Researcher: The target is a four helix bundle protein from Flavobacteriia: MSKAYDLEERLISFAADVVLVFDKPAKTYASKYYAEQLIRSSGSVSLNFSEFAGAGTEKDKINKLRIALKEIKECNNNLRIQLKAGLGDVKYLKKLQDEAEQIVRILVAIINKR

The starting design is a 72-residue minibinder: PPNLNDEERQRAVDQTNDIMAAGLTALGLGDLEAFERAAREVERYAKAMGLMLALRMRQKFMAAALLRVEAR

Structure prediction before any mutation:
Amino acid sequence: MSKAYDLEERLISFAADVVLVFDKPAKTYASKYYAEQLIRSSGSVSLNFSEFAGAGTEKDKINKLRIALKEIKECNNNLRIQLKAGLGDVKYLKKLQDEAEQIVRILVAIINKR
Amino acid sequence: PPNLNDEERQRAVDQTNDIMAAGLTALGLGDLEAFERAAREVERYAKAMGLMLALRMRQKFMAAALLRVEAR
Repeated sequence: MSKAYDLEERLISFAADVVLVFDKPAKTYASKYYAEQLIRSSGSVSLNFSEFAGAGTEKDKINKLRIALKEIKECNNNLRIQLKAGLGDVKYLKKLQDEAEQIVRILVAIINKR
Repeated sequence: PPNLNDEERQRAVDQTNDIMAAGLTALGLGDLEAFERAAREVERYAKAMGLMLALRMRQKFMAAALLRVEAR
């Protein structure tokens, strides 16, 4: 219970923090594009993790966790692209990228224990 | 509540996220009215599809995002 609650709150916090990628005015179409996609992917992580918590069968639970994992890997890839392309606040994007990597590790561990 | 198979349920989750993402993008860009419209649409859609856990997650997520934007 404590671990599941802790991860749920981390996913909410991560997705909410992503909204602040817009804190600097978008200077290019590319900056806006990746920020919008990041919001979509980060929201998908949290929603599919919520579906895992409510799923009735082990097969369904594993499926929802795999979707959440896919989506957090997409968040990580998006953040790496933005960092390499210099599309935003480097310090803030690095903070988000570090958190995304930690969430990847957590979801992998959860899946492996099932 | 609707009787969704696994594929229909996943599509409903994805649609809930699409609406939510549009609203959060609007919030990040300072368009509070578009954010509020999206919040109402998410609530309506998730209730209609029987996605109560997704609705509760949506409420927490959007509240956390709003507080962050207001604090900046």

How does it sit on the target?

Modeller: Mainly through its first and third helices. On helix 1, R9 and D18 form salt bridges with target E51 and R40, while L24 rests on target V19 and I39. Helix 3 lays M57, F61 and R68 along the target's helices. These structures and all the outcomes that follow come from computation, not experiment.

Researcher: Binder G28, on helix 1, only grazes target V19 and F22. Is G28R favourable for binding?

Modeller: It is predicted to be strongly unfavourable. The arginine reaches target D23, but neighbouring binder L29 leaves target F22, and contacts shift on helix 3. There is probably too little room for so long a side chain.

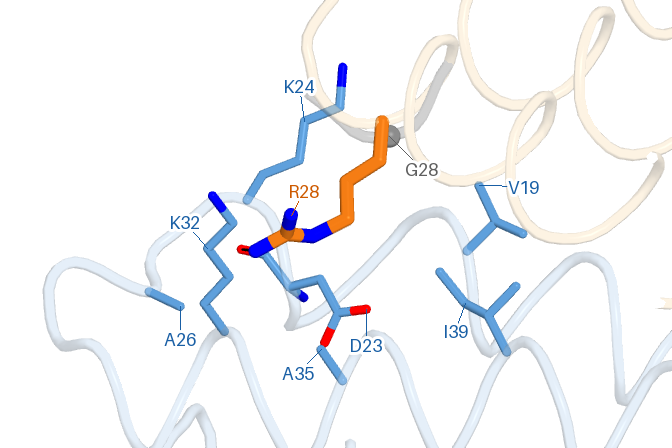
G28R near target V19, D23 and K32, with the old side chain gray, the new one orange and target residues blue. Only one of the repeated predictions is pictured each time, with dashes for its possible hydrogen bonds; only those that persist from model to model count as bonds in the text.

Researcher: On helix 3, A65 touches target A16, while R68 lies across target A16, D17 and L20, forming a salt bridge with D17. What do A65I and R68D together do to affinity?

Modeller: Predicted affinity falls sharply, and no reliable pose emerges. An aspartate facing target D17 could turn attraction into repulsion, though the bulkier isoleucine may also matter.

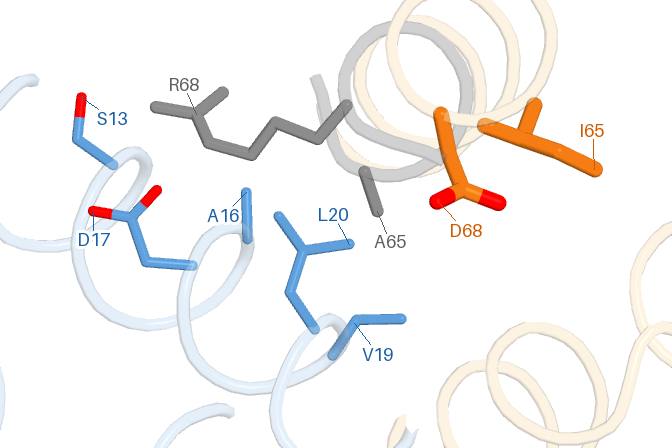
A65I and R68D, overlaid on the earlier pose near target A16, D17 and L20.

Researcher: Binder N17 hydrogen-bonds to the backbone of target R40 and S44 and nestles against G43, S44 and L47. Does N17Y loosen the hold?

Modeller: Yes, the modelled hold is much weaker. The backbone bonds persist, but binder R9 loses its bridge to target E51, and binder Q10 its bond to target N48. The large ring may nudge helix 1 out of place.

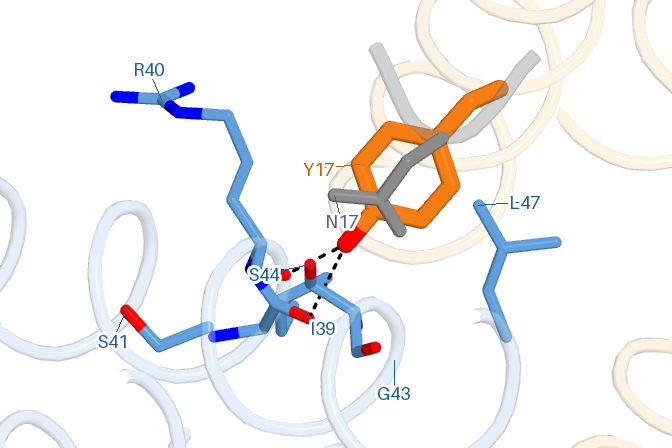
N17Y beside target R40, G43, S44 and L47.

Researcher: Binder R9 pairs with target E51. Is R9V worth synthesizing for tighter binding?

Modeller: No, it is expected to bind far worse. The binder cannot be placed with confidence. Valine has neither arginine's reach nor its charge, which suggests the bridge helps anchor helix 1.

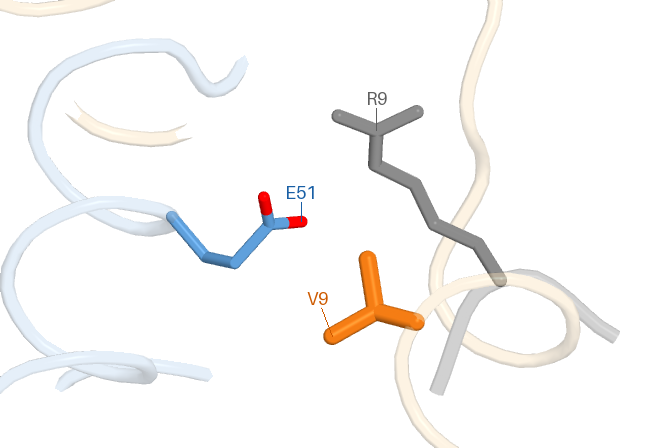
R9V, overlaid on the earlier pose near target E51.

Researcher: Back at binder G28, just brushing target V19 and F22, is G28S favourable or unfavourable?

Modeller: Neither; it looks neutral in the prediction. Serine settles against target F22. The site seems to accept a small side chain, unlike arginine, but the start remains the working design.

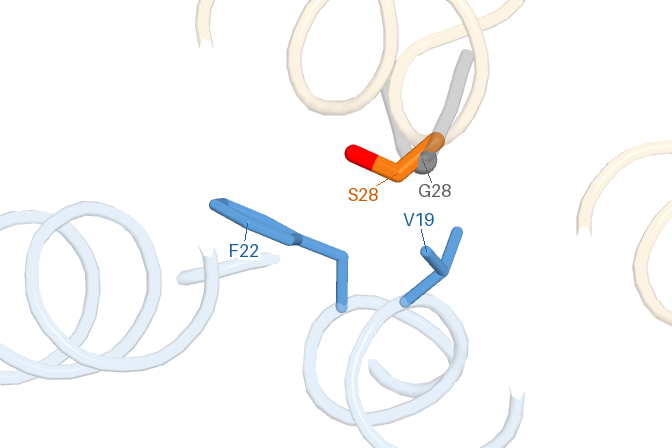
G28S beside target V19 and F22.

Researcher: On helix 1, T16 hardly reaches target L47. How does affinity respond to T16I?

Modeller: Predicted affinity holds steady, so threonine stays. Isoleucine does pack against that leucine, but the added contact brings no evident gain.

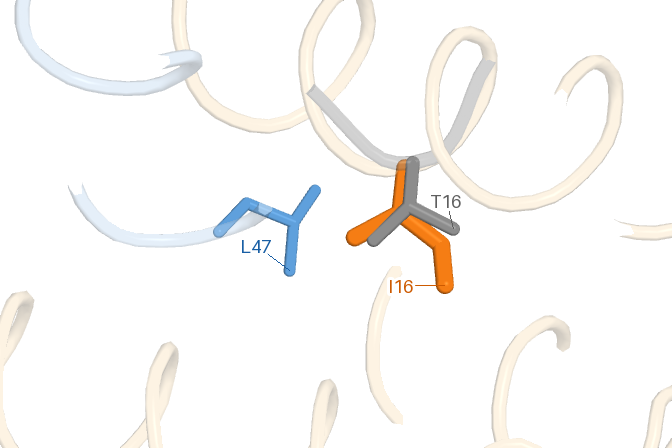
T16I beside target L47.

Researcher: On helix 3, F61 rests on target A15 and G43. Does F61Y weaken the grip?

Modeller: No, the predicted grip becomes firmer, and F61Y enters the working design. Tyrosine keeps both contacts and adds target A16. These small residues probably leave room for a ring, with backbone accessible to its hydroxyl.

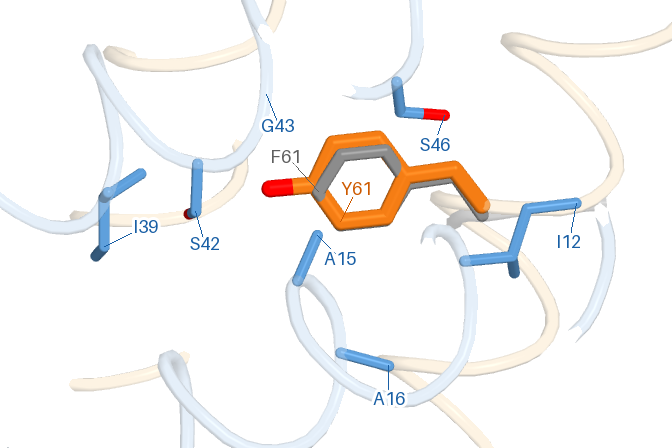
F61Y among target A15, A16, S42 and G43.

Researcher: Binder A65 now touches target A16 and V19, and binder R68 still bridges to target D17. Is a design with A65L and R68F worth making?

Modeller: No, it is predicted to bind worse. Leucine finds no stable contact, phenylalanine keeps only target L20, and binder Y61 loses target A16. The missing salt bridge, crowding at position 65, or both could be responsible.

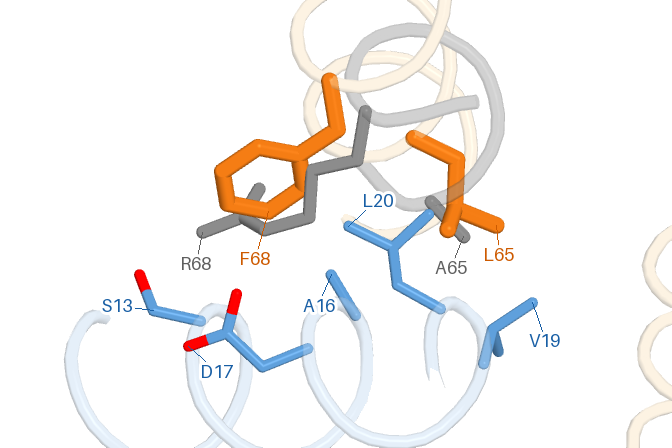
A65L and R68F near target A16, D17, V19 and L20.

Researcher: On helix 1, T25 sits against target F22 and E36, and L27 skims target V19. Are T25D and L27V favourable together?

Modeller: They are computed to be very unfavourable, leaving no trustworthy pose. Aspartate plausibly suits neither an aromatic ring nor a nearby glutamate, but its effect cannot be separated from that of L27V.

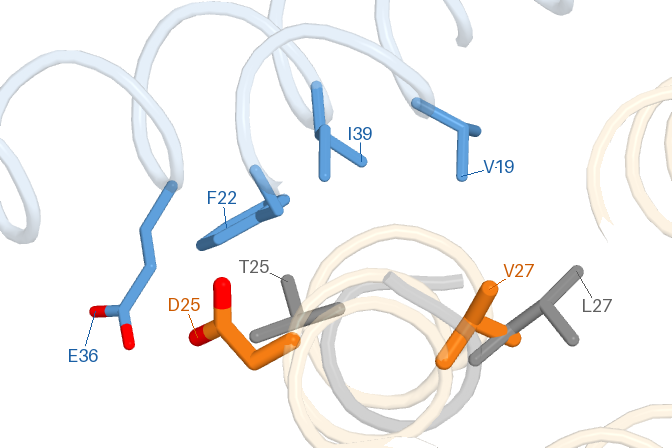
T25D and L27V, overlaid on the earlier pose near target V19, F22 and E36.

Researcher: Binder D6 lies near target D60, while L67 on helix 3 has no lasting target contact. What happens to affinity with D6P and L67K?

Modeller: Predicted affinity rises, and both join the working design. Neither new residue steadily touches the target. Relief of repulsion between the two aspartates is a reasonable explanation, though neither change is seen alone.

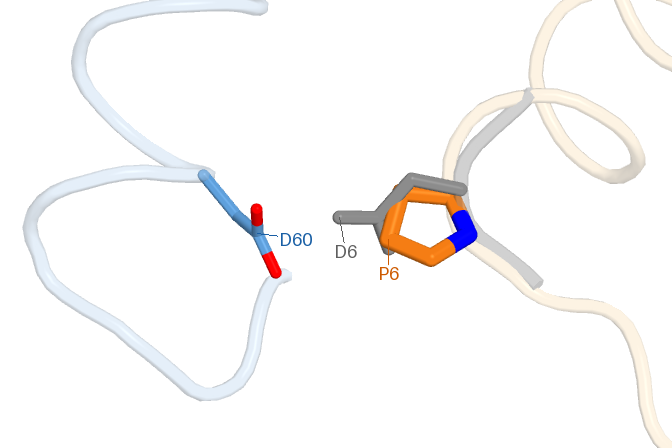
D6P near target D60.

Researcher: Binder R68 spans target A16, D17 and L20 and pairs with the aspartate. Does R68V alone reduce the hold?

Modeller: Yes, the computed hold is reduced. Valine still touches target A16 and L20 but loses D17, and binder R72 stops packing against target D23. Every design replacing R68 fares worse, consistent with a need for its long, positive side chain.

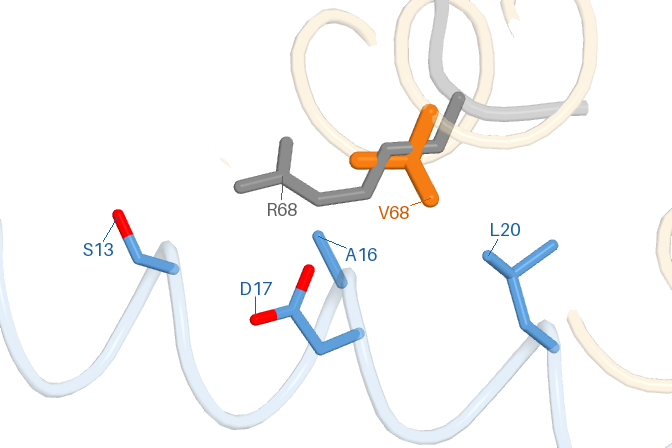
R68V beside target A16, D17 and L20.

Researcher: Binder Q10 hydrogen-bonds to target N48 and K64 and leans on I67. Would Q10L merit synthesis?

Modeller: No, weaker binding is expected. Leucine makes no persistent contact, and binder N17 and Y61 lose bonds to the backbone of target S44 and A15, respectively. Glutamine's amide may help seat the wider interface in a way a hydrocarbon cannot.

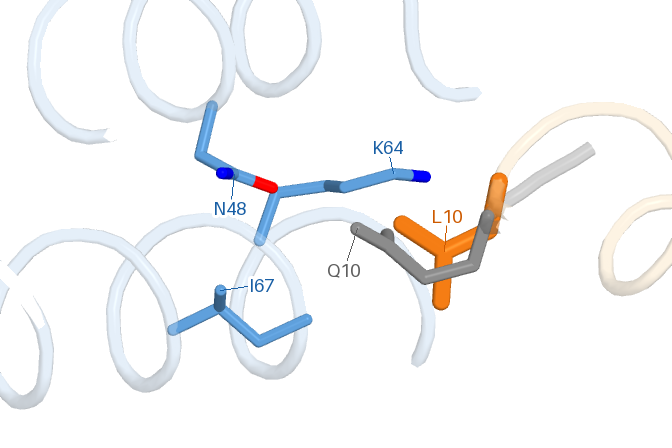
Q10L near target N48, K64 and I67.

Researcher: On helix 3, L53 lightly brushes target S50 and G54. Does L53K help or hurt binding?

Modeller: Neither, by the prediction, so leucine stays. Lysine merely skims the same residues and target A53, probably too loosely to matter.

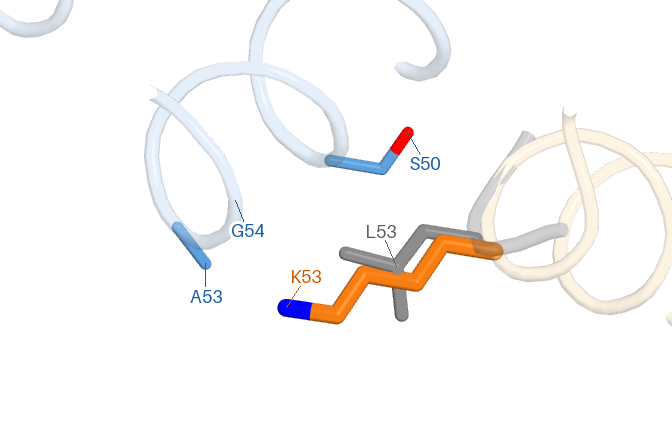
L53K near target S50, A53 and G54.

Researcher: Binder N17 bonds to the backbone of target R40 and S44, and binder L53 has that glancing contact. How do N17A and L53H affect affinity?

Modeller: Predicted affinity falls. Histidine packs against target S50 and G54, while alanine loses the backbone bonds and scarcely reaches target S44 and L47. Those bonds are the likelier cause, although the pair leaves that open. Taken with N17Y, this suggests the position needs both hydrogen bonding and modest size.

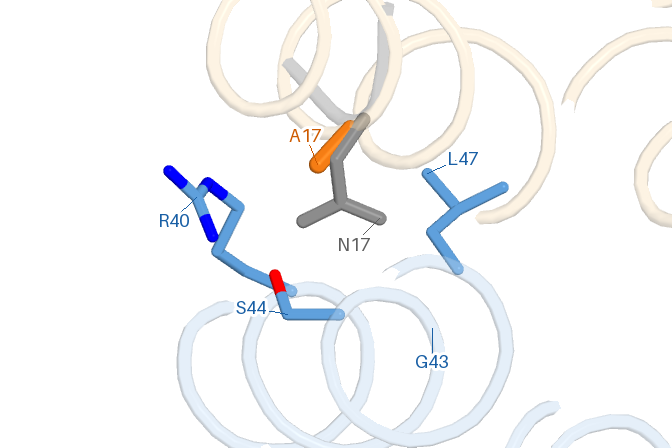
N17A beside target R40, G43, S44 and L47.

Researcher: On helix 3, R58 hydrogen-bonds to the backbone of target G43 and presses on G43 and L47. Does R58A loosen the hold?

Modeller: No, the modelled hold tightens, and R58A is carried forward. Alanine hardly meets target L47, but binder M20 and M57 now pack there as binder V13 lets go. Binder K60 also switches its bridge from target E9 to E8. Removing a bulky, charged group may let hydrophobic neighbours close around the leucine, outweighing the lost bond.

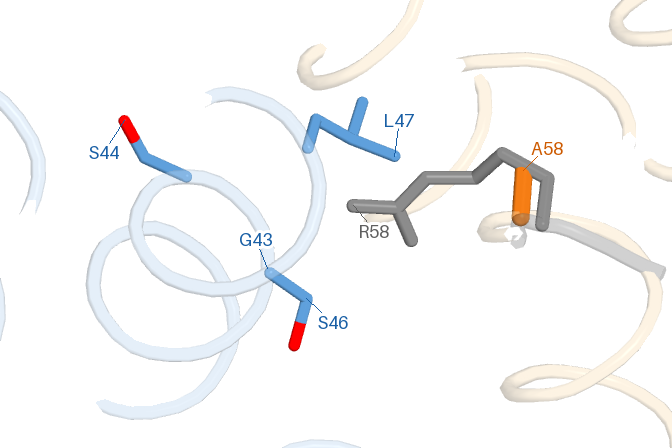
R58A beside target G43, S44, S46 and L47.

Researcher: Binder V13 touches target E51, and binder K60 pairs with target E8 and rests on I12. Are V13E and K60E worth making together?

Modeller: No, predicted binding is worse. Binder E13 gains a bridge to target K64 but sits close to target E51, while binder E60 loses the E8 bridge and lies near target E9. Repulsion at either site could outweigh the new pairing.

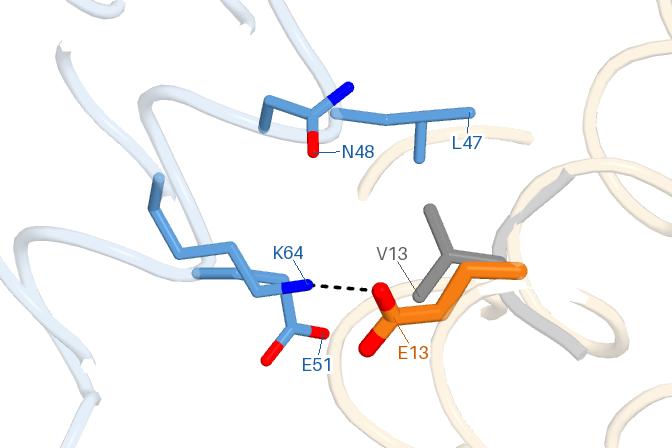
V13E near target L47, N48, E51 and K64.

Researcher: On helix 1, L29 lies against target F22. Is L29I favourable?

Modeller: It is predicted to be neutral and is not kept. Isoleucine meets the same ring, so either hydrophobic shape apparently serves.

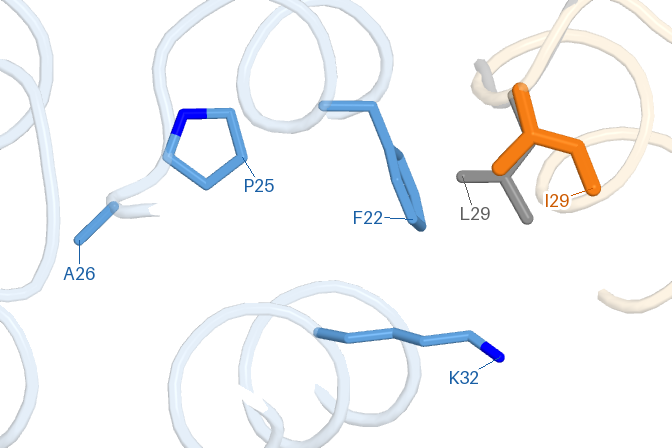
L29I near target F22, P25, A26 and K32.

Researcher: Which design is best overall?

Modeller: The one carrying D6P, R58A, F61Y and L67K, which has a confidently modelled interface and is predicted to bind far better than the start: PPNLNPEERQRAVDQTNDIMAAGLTALGLGDLEAFERAAREVERYAKAMGLMLALRMAQKYMAAALKRVEAR

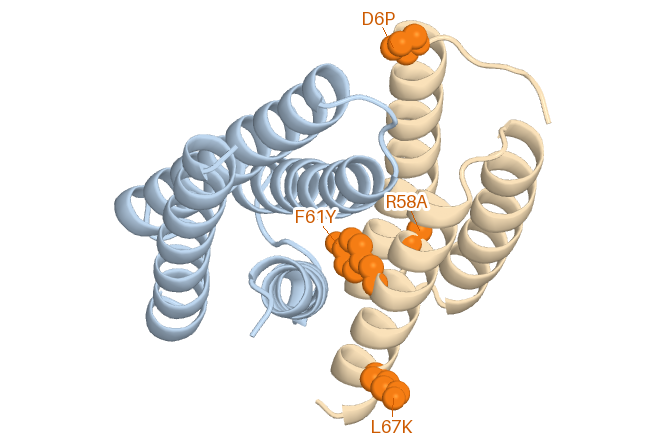
The final complex, with the target pale blue, the binder pale orange and side chains that differ from the start as orange spheres.

Researcher: What does this target want from a binder?

Modeller: The predictions favour polar anchors around a closely packed centre. On helix 1, that means arginine at 9 for target E51, glutamine at 10 for target N48 and K64, and a compact asparagine at 17 for the target backbone. On helix 3, they favour arginine at 68 for target D17 and tyrosine at 61, which in the final model hydrogen-bonds to target S42 and the A15 backbone. Binder M20, L24 and M57 supply hydrophobic packing, though none is varied here, and alanine at 58 seems to give the methionines room around target L47.

The predictions argue against bulk at binder 17 and 28, and against swapping the polar anchors for hydrophobic residues. Less certainly, since the evidence comes from paired changes, they discourage larger residues at binder 65 and acidic side chains facing the target's own aspartates and glutamates.